Substitutions in an antibody Fv modelled against a Methylobacterium RelE/ParE family toxin

Target, a type II toxin-antitoxin system RelE/ParE family toxin: MRLRYTPEAADELERILNGISETSPSGGRRVLARIQAATDRLLDQPRSGPPTDLRPMRRTLARPYLIFYTLTEDEVVVVGIRHGARDPATMPDAPSDAP

Starting Fv: VH: EVQLVQSGAEVKKPGASVKVSCKASGYTFTSYAMYWVRQAPGQGLEWIGEIGPKSGVTNFNEKFKSRATLTVDTSTSTAYLELSSLRSEDTAVYYCARGFFRSYWGQGTLVTVSS VL: DIQMTQSPSSLSASVGDRVTITCKASQNIIKFLAWFQQKPGKAPKGLIRSLGMPESGVPSRFSGSGSGTDFTLTISSLQPEDFATYYCQQNLAVPLTFGQGTKVEIK

Backbone model:
Amino acid sequence: MRLRYTPEAADELERILNGISETSPSGGRRVLARIQAATDRLLDQPRSGPPTDLRPMRRTLARPYLIFYTLTEDEVVVVGIRHGARDPATMPDAPSDAP
Amino acid sequence: EVQLVQSGAEVKKPGASVKVSCKASGYTFTSYAMYWVRQAPGQGLEWIGEIGPKSGVTNFNEKFKSRATLTVDTSTSTAYLELSSLRSEDTAVYYCARGFFRSYWGQGTLVTVSS
Amino acid sequence: DIQMTQSPSSLSASVGDRVTITCKASQNIIKFLAWFQQKPGKAPKGLIRSLGMPESGVPSRFSGSGSGTDFTLTISSLQPEDFATYYCQQNLAVPLTFGQGTKVEIK
Repeated sequence: MRLRYTPEAADELERILNGISETSPSGGRRVLARIQAATDRLLDQPRSGPPTDLRPMRRTLARPYLIFYTLTEDEVVVVGIRHGARDPATMPDAPSDAP
Repeated sequence: EVQLVQSGAEVKKPGASVKVSCKASGYTFTSYAMYWVRQAPGQGLEWIGEIGPKSGVTNFNEKFKSRATLTVDTSTSTAYLELSSLRSEDTAVYYCARGFFRSYWGQGTLVTVSS
Repeated sequence: DIQMTQSPSSLSASVGDRVTITCKASQNIIKFLAWFQQKPGKAPKGLIRSLGMPESGVPSRFSGSGSGTDFTLTISSLQPEDFATYYCQQNLAVPLTFGQGTKVEIK
């Protein structure tokens, strides 16, 4: 299994890390570490994240963030990253559809 | 467009100080950390330190911590590196770089330290 | 400090060749490794961000791989504009350290 980020998910990750680093550059590195650990677990257990309400899209937790992803035959594709303070019940159908 | 424009080349004697400026434009200055890196002639890259511009929080390479000061002036969107007690081995091009991934770099400032 | 060791220090290759540059960390850095390109007289330019994400506008012939201590930058089909020095950098722990660089020359 390979890991890939969509352009939109990469942009979201960059915004998150820069937003933290404006006050704590070391905090940005710690958040990236949590995201990397969560995505490494997905490469071992691709179906471990529960499905969302629509599509084959799944989610997993990298506290305090939610990682949204889909599966292909040979890839885990990260399609969005959101702060977990947003209500999971109101999550968009796809991360690119939400601000 | 994002631009980082650094101050001009400097020639200094051993024991002096230098202050290099990095003026940012094309983005919200306080939303991105600033990183400082140097490169001695014919050598590789060396990280000096970083500053979170909103908080003023800094982290340094211990090699420079006693001699380096990082500051920002948010009113002019400018970051500064000051390096004191200069030695000949401090001769290098000094760069600022913006963002967690250091995606944008200034053009560099040559500082020459000679007797 | 985490030391980053690149190999080779320099190489010569022909246009169209597949070029591989390796970077070894002195301790586990997970995937916190980035690659930069520097042409003579110019500032460094980002190529591959941590997690293997290419920077915007980087040609698809550039790819990064590896995890833990052993990392590779691959140029799948070398082009004349790829003549440069390449640096890896770890972004896990302060001080943020670079490899010593790999100079790529076109035959």

The site covered a helical face of the target, from Ala10 to Leu43, and the strand from Leu3 to Tyr5. The heavy chain (HC) lay mainly over target residues 14 to 32, while the light chain (LC) reached the strand and the surface around target Leu32 and Gln36. Fv residues carry HC or LC and are numbered sequentially along each chain; unprefixed residues belong to the target. All structures and outcomes were computed, and none was measured experimentally. Each round was compared with the parent, the best design up to that point.

Round 1. With LC p.Lys31Tyr and LC p.Met53Trp, the predicted hold on the target was looser than the parent's. LC Lys31 had only grazed Gln36 and Leu43, whereas LC Met53 had packed against Tyr5, Ala10 and Leu13. The variant could not be placed reliably. A rigid indole may have fitted poorly where flexible methionine had sat, but neither substitution was tested alone. Both were dropped.

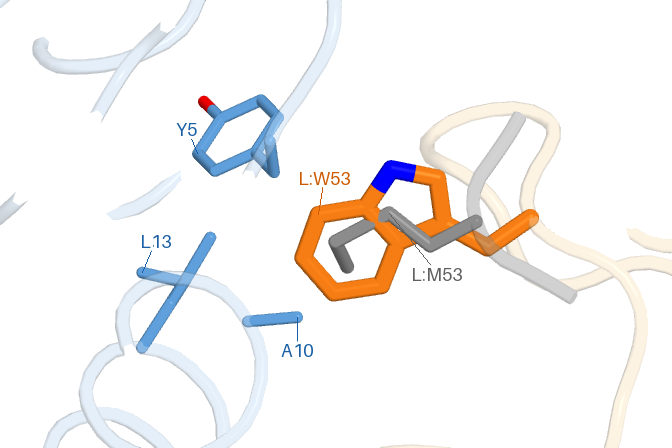
LC p.Met53Trp beside target Tyr5, Ala10 and Leu13, with the old side chain gray, the new one orange and target residues blue. In every panel, a dashed line is a polar contact in that particular model; the description keeps to bonds found in a majority of the models.

Round 2. For HC p.Lys54Phe with LC p.Leu51Val, binding was expected to fall sharply. HC Lys54, in CDR-H2, had packed on Glu22 and Thr23 and held Glu22 through a salt bridge and a backbone hydrogen bond. LC Leu51, in CDR-L2, had rested on Tyr5 and Leu32. Phenylalanine cannot pair with a carboxylate as lysine does, and valine has less reach than leucine, so either might have mattered. No dependable pose emerged, and the parent stayed.

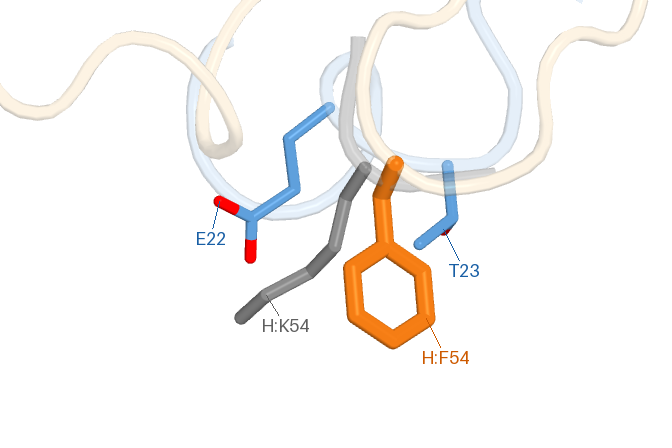
HC p.Lys54Phe laid onto the parent's pose, near target Glu22 and Thr23.

Round 3. With LC p.Leu51Lys in place, the modelled binder appeared to fall far short of the parent. Its position on the target was uncertain, but putting a charge where leucine had met Tyr5 and Leu32 plausibly carried a desolvation cost. The leucine was retained.

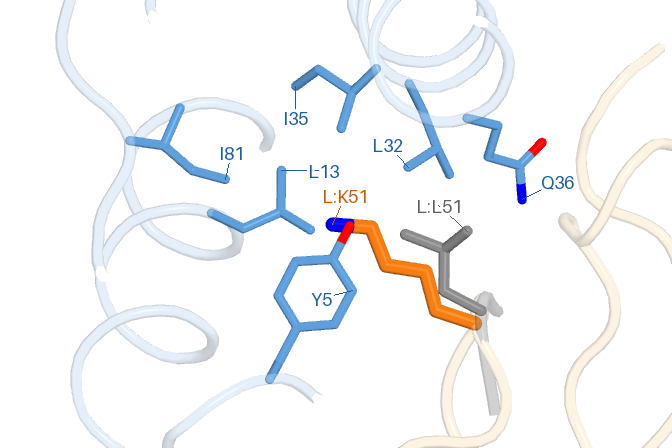
LC p.Leu51Lys laid onto the parent's pose, among target Tyr5, Leu13, Leu32, Ile35, Gln36 and Ile81.

Round 4. For predicted binding, HC p.Tyr32Leu with HC p.Lys54Tyr was very harmful. The pair removed the CDR-H1 ring that had packed on Asn18 and the charge that had paired with Glu22, and the complex was left unresolved. Both aromatic replacements of HC Lys54 had fared badly, consistent with a useful salt bridge, although each came with another substitution. Neither change was kept.

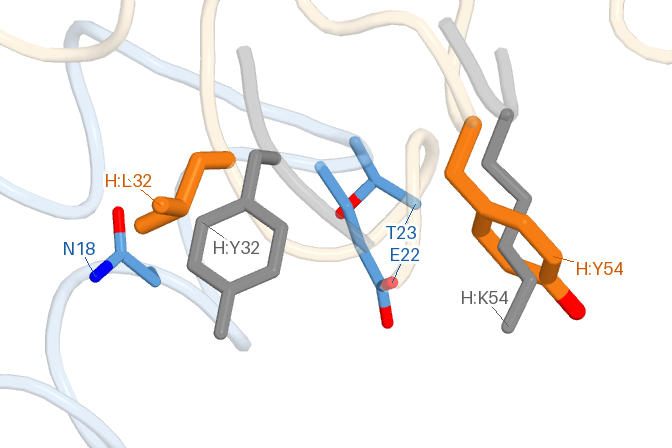
HC p.Lys54Tyr and HC p.Tyr32Leu laid onto the parent's pose, near target Asn18, Glu22 and Thr23.

Round 5. HC p.Ser31Leu gave a much worse predicted binder. The serine, in CDR-H1, had only brushed Asn18 and Glu22, so lost contacts explained little, and the variant had no trustworthy pose. A larger, greasy side chain may have suited these polar neighbours poorly. The parent was unchanged.

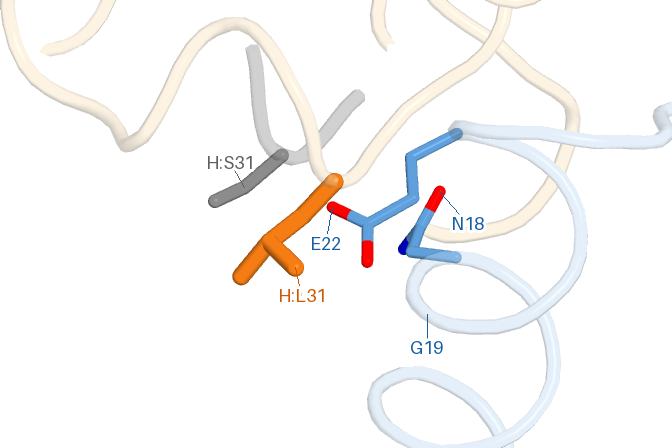
HC p.Ser31Leu laid onto the parent's pose, near target Asn18, Gly19 and Glu22.

Round 6. With LC p.Asn91Tyr, the predicted hold was firmer than the parent's. The CDR-L3 asparagine had scarcely reached Arg29, while the tyrosine packed on Leu32. HC Lys54 and HC Ser55 also gained hydrogen bonds to Glu22. In exchange, HC Ala33 left Ser21, and HC Glu50 lost its Pro25 packing and Arg29 salt bridge. The benefit could have come from covering the hydrophobic leucine or from the shift in CDR-H2. This variant became the parent.

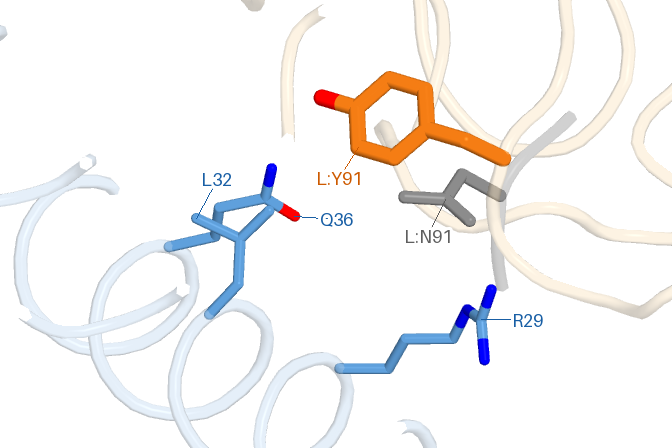
LC p.Asn91Tyr with target Arg29, Leu32 and Gln36.

Round 7. For HC p.Gly99Arg, the model expected binding to drop steeply. The CDR-H3 glycine had lain at the fringe of Glu14 and Asn18. Arginine could in principle have paired with Glu14, but no credible pose was found. The loop may have needed glycine's small size or backbone freedom, and the glycine stayed.

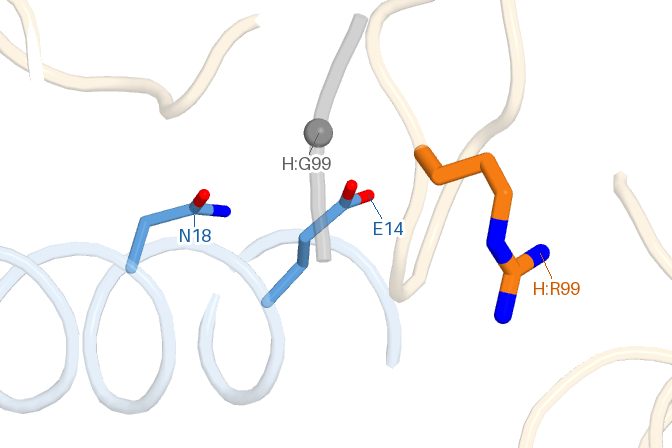
HC p.Gly99Arg laid onto the parent's pose, near target Glu14 and Asn18.

Round 8. With HC p.Ala33Ile and LC p.Tyr91Gln, the binder appeared in the model to underperform the parent badly. HC Ala33 had been barely in touch with Asn18; the isoleucine made a backbone hydrogen bond to it and packed on Ser21. LC Gln91 traded the Leu32 packing for a backbone hydrogen bond to Arg29. Salt bridges to Asp11 and Glu14 passed from LC Arg49 to HC Arg102 and HC Arg98, respectively, and LC Ser50 lost its hydrogen bond to Gln36. These shifts suggested a less favorable seating despite the new contacts. The pair was discarded.

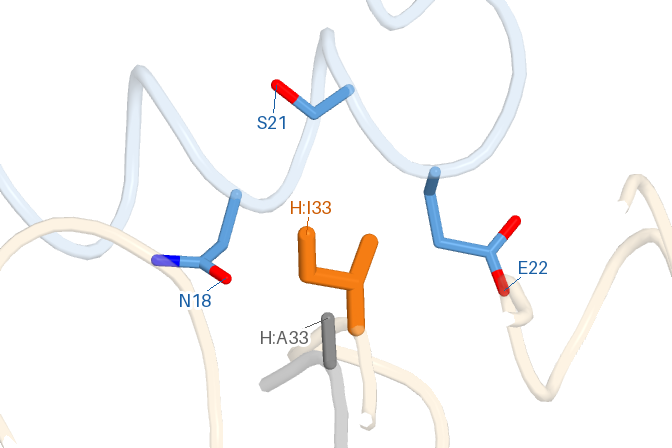
HC p.Ala33Ile with target Asn18, Ser21 and Glu22.

Round 9. For computed binding, LC p.Tyr91Thr was strongly detrimental. The short, beta-branched threonine probably could not reach Leu32 as tyrosine had, though the pose was too uncertain to tell. Reach was at most part of the reason, since asparagine had supported a pose without that contact. The tyrosine remained.

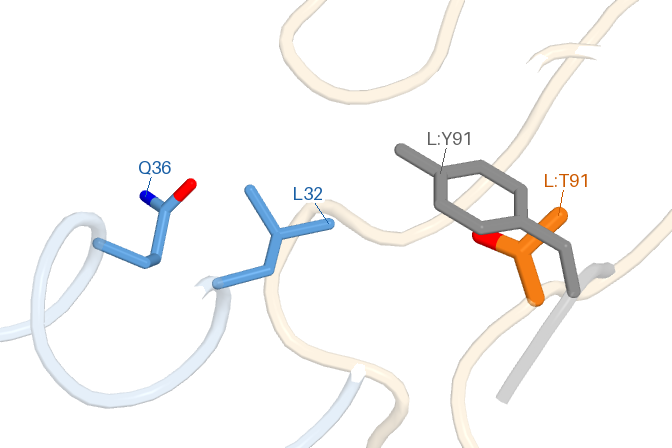
LC p.Tyr91Thr near target Leu32 and Gln36.

Round 10. HC p.Ser55Asn with HC p.Phe100Val made a far poorer predicted binder. The CDR-H3 phenylalanine had spanned Leu17, Gly28 and Leu32. Valine kept Leu17 and the backbone hydrogen bond to Asn18, and packed on Asn18, but no longer reached Gly28 or Leu32. HC Asn55 exchanged the serine's hydrogen bonds to Glu22 for one to the Thr23 backbone. Lost hydrophobic cover was a likely cost, though not an isolated one, and recovery of the salt bridge from HC Glu50 to Arg29 did not compensate. The parent stood.

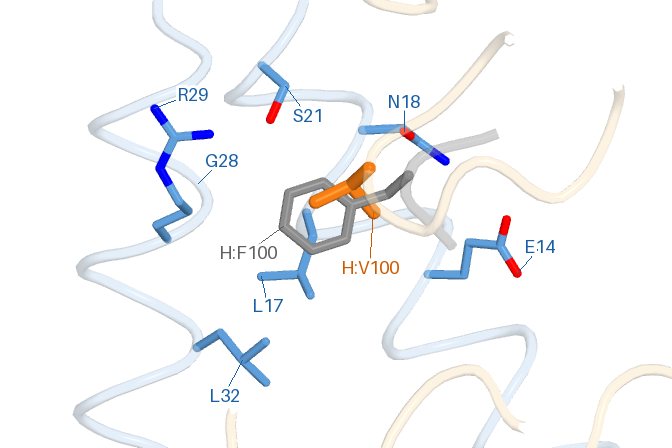
HC p.Phe100Val with target Glu14, Leu17, Asn18, Ser21, Gly28, Arg29 and Leu32.

Round 11. With HC p.Gly52Lys and LC p.Met53Ile, the modelled hold was much looser than the parent's. The lysine packed on Ser21 and Glu22, where glycine had made little contact, but HC Ser55 lost its hydrogen bond to the Glu22 backbone. The isoleucine kept Tyr5 and Ala10 but missed Leu13, and neighbouring LC Gly52 lost its backbone pairing with Tyr5. Crowding in CDR-H2 or the shorter reach in CDR-L2 could have been responsible. Neither substitution went forward.

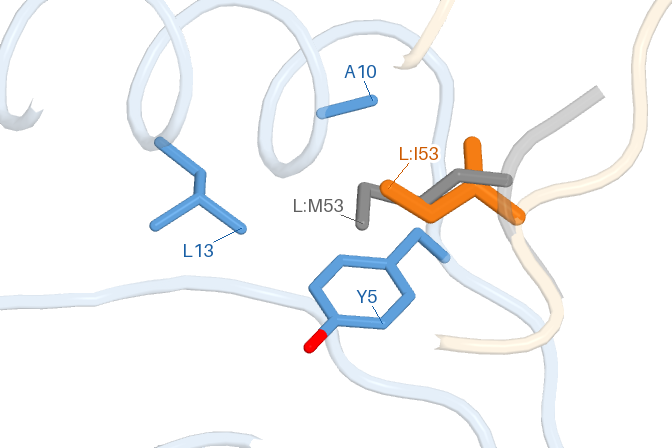
LC p.Met53Ile with target Tyr5, Ala10 and Leu13.

Round 12. For LC p.Phe32Leu with LC p.Leu51Ile, binding was expected to rise. In CDR-L1, the leucine preserved the ring's packing on Arg29, Leu32, Ala33 and Gln36 and added a backbone hydrogen bond to Gln36. LC position 51 only skimmed Leu3 and Tyr5, both before and after. LC Ile30 gained Ala33 and HC Glu50 regained Pro25 and Arg29, while hydrogen bonds from HC Ser55 to Glu22 and LC Leu92 to Arg29 were lost. The smaller side chain may have let CDR-L1 settle against the helix, but credit could not be divided. Both substitutions entered the parent.

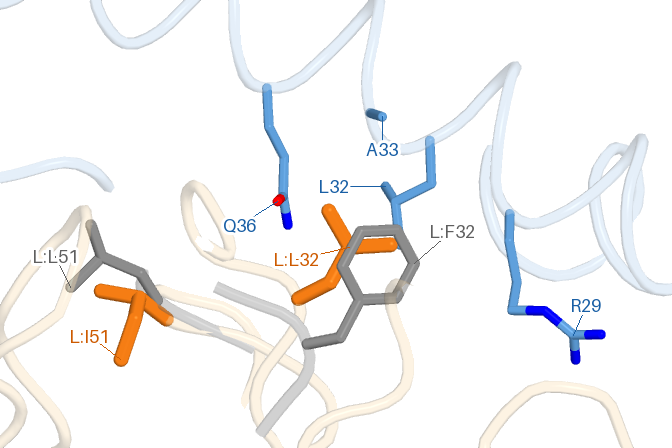
LC p.Phe32Leu and LC p.Leu51Ile, shown with target Arg29, Leu32, Ala33 and Gln36.

Round 13. With LC p.Gly52Tyr in place, the binder was predicted to trail the parent. The glycine had hydrogen-bonded to Tyr5, backbone to backbone. Tyrosine packed on Leu3 instead, while LC Ile30 lost Gln36 and LC Lys31 lost Leu3 and Gln36. The ring seemed to hold the light chain away from the target, and it was not kept.

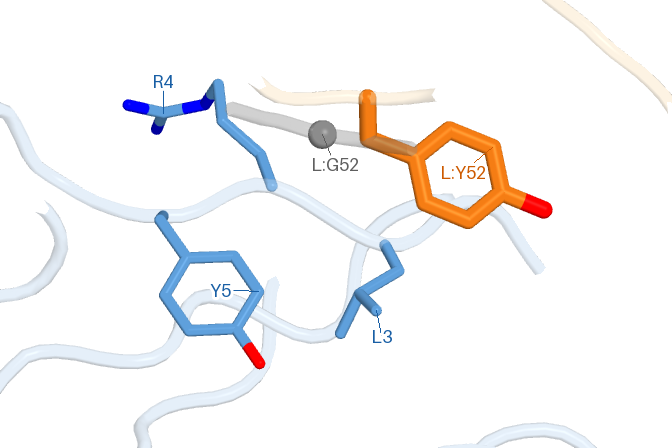
LC p.Gly52Tyr beside target Leu3, Arg4 and Tyr5.

Round 14. For predicted binding, HC p.Ser103Lys with LC p.Tyr91Gln was beneficial. The serine had grazed Glu14, and the lysine made no lasting contact. The glutamine gave up packing on Leu32 and only brushed it and Arg29. Elsewhere, HC Ala33 returned to Ser21, HC Lys54 paired with the Glu22 backbone, and HC Ser55 moved its hydrogen bond to the Thr23 backbone. LC Lys31 lost a hydrogen bond to Gln36, and LC Leu32 left Arg29. Direct contacts did not explain the gain, though added positive charge near the acidic Glu14 may have helped. LC Gln91 had also featured in round 8, so its value there and here could not be separated from its partners and background. Both substitutions were carried forward.

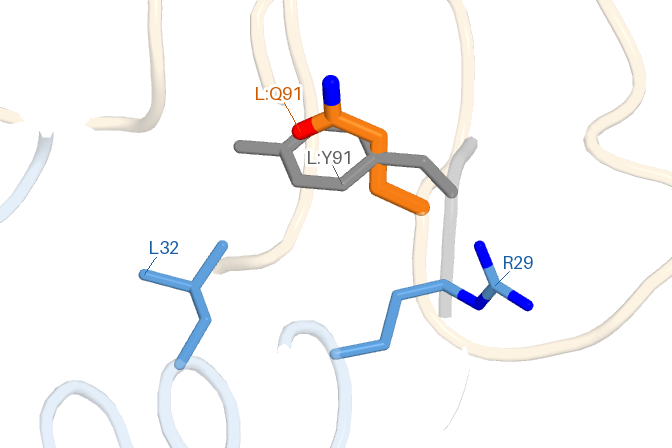
LC p.Tyr91Gln near target Arg29 and Leu32.

Round 15. LC p.Val94Ser gave a worse predicted binder. The CDR-L3 valine had lightly touched Arg29, and serine made no steady contact. HC Pro53 lost its packing on Glu22, and HC Lys54 and HC Ser55 lost hydrogen bonds to the target backbone. Valine may have supported CDR-H2 indirectly, and it was retained.

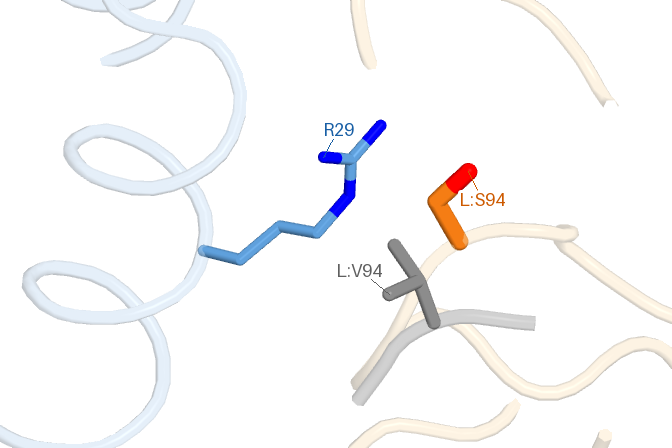
LC p.Val94Ser near target Arg29.

The best design overall came from round 14. It differed from the start by HC p.Ser103Lys, LC p.Phe32Leu, LC p.Leu51Ile and LC p.Asn91Gln, and had a confidently modelled interface and far better predicted binding.

Final Fv: VH: EVQLVQSGAEVKKPGASVKVSCKASGYTFTSYAMYWVRQAPGQGLEWIGEIGPKSGVTNFNEKFKSRATLTVDTSTSTAYLELSSLRSEDTAVYYCARGFFRKYWGQGTLVTVSS VL: DIQMTQSPSSLSASVGDRVTITCKASQNIIKLLAWFQQKPGKAPKGLIRSIGMPESGVPSRFSGSGSGTDFTLTISSLQPEDFATYYCQQQLAVPLTFGQGTKVEIK

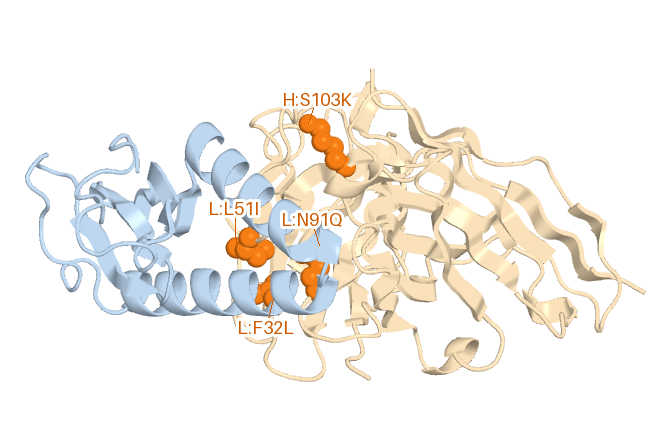
The whole final complex, with the target pale blue, the Fv pale orange and side chains differing from the start as orange spheres.

The predictions favored hydrophobic cover of the target's helical face, edged by complementary charges. HC Phe100 and HC Phe101 carried the centre, over Leu17 and Leu32. LC Met53 reached Tyr5, Ala10 and Leu13, and aliphatic LC Ile30 and LC Leu32 covered Ala33 and Gln36. Around them, HC Lys54 paired with Glu22, HC Glu50 with Arg29, LC Arg49 with Asp11 and Glu14, and LC Lys31 with Asp40. LC position 91 accommodated tyrosine or glutamine, depending on context.

The models also favored glycine at HC 99 and LC 52, the latter allowing backbone pairing with Tyr5. Single substitutions argued against bulk at those positions or at HC 31, lysine at LC 51, threonine at LC 91 and serine at LC 94. Paired substitutions argued, less firmly, against aromatics at HC 54, larger residues at HC 33 or HC 52, shrinking HC Phe100 and replacing LC Met53. A new local contact was a poor guide to predicted binding when it came at the expense of contacts elsewhere.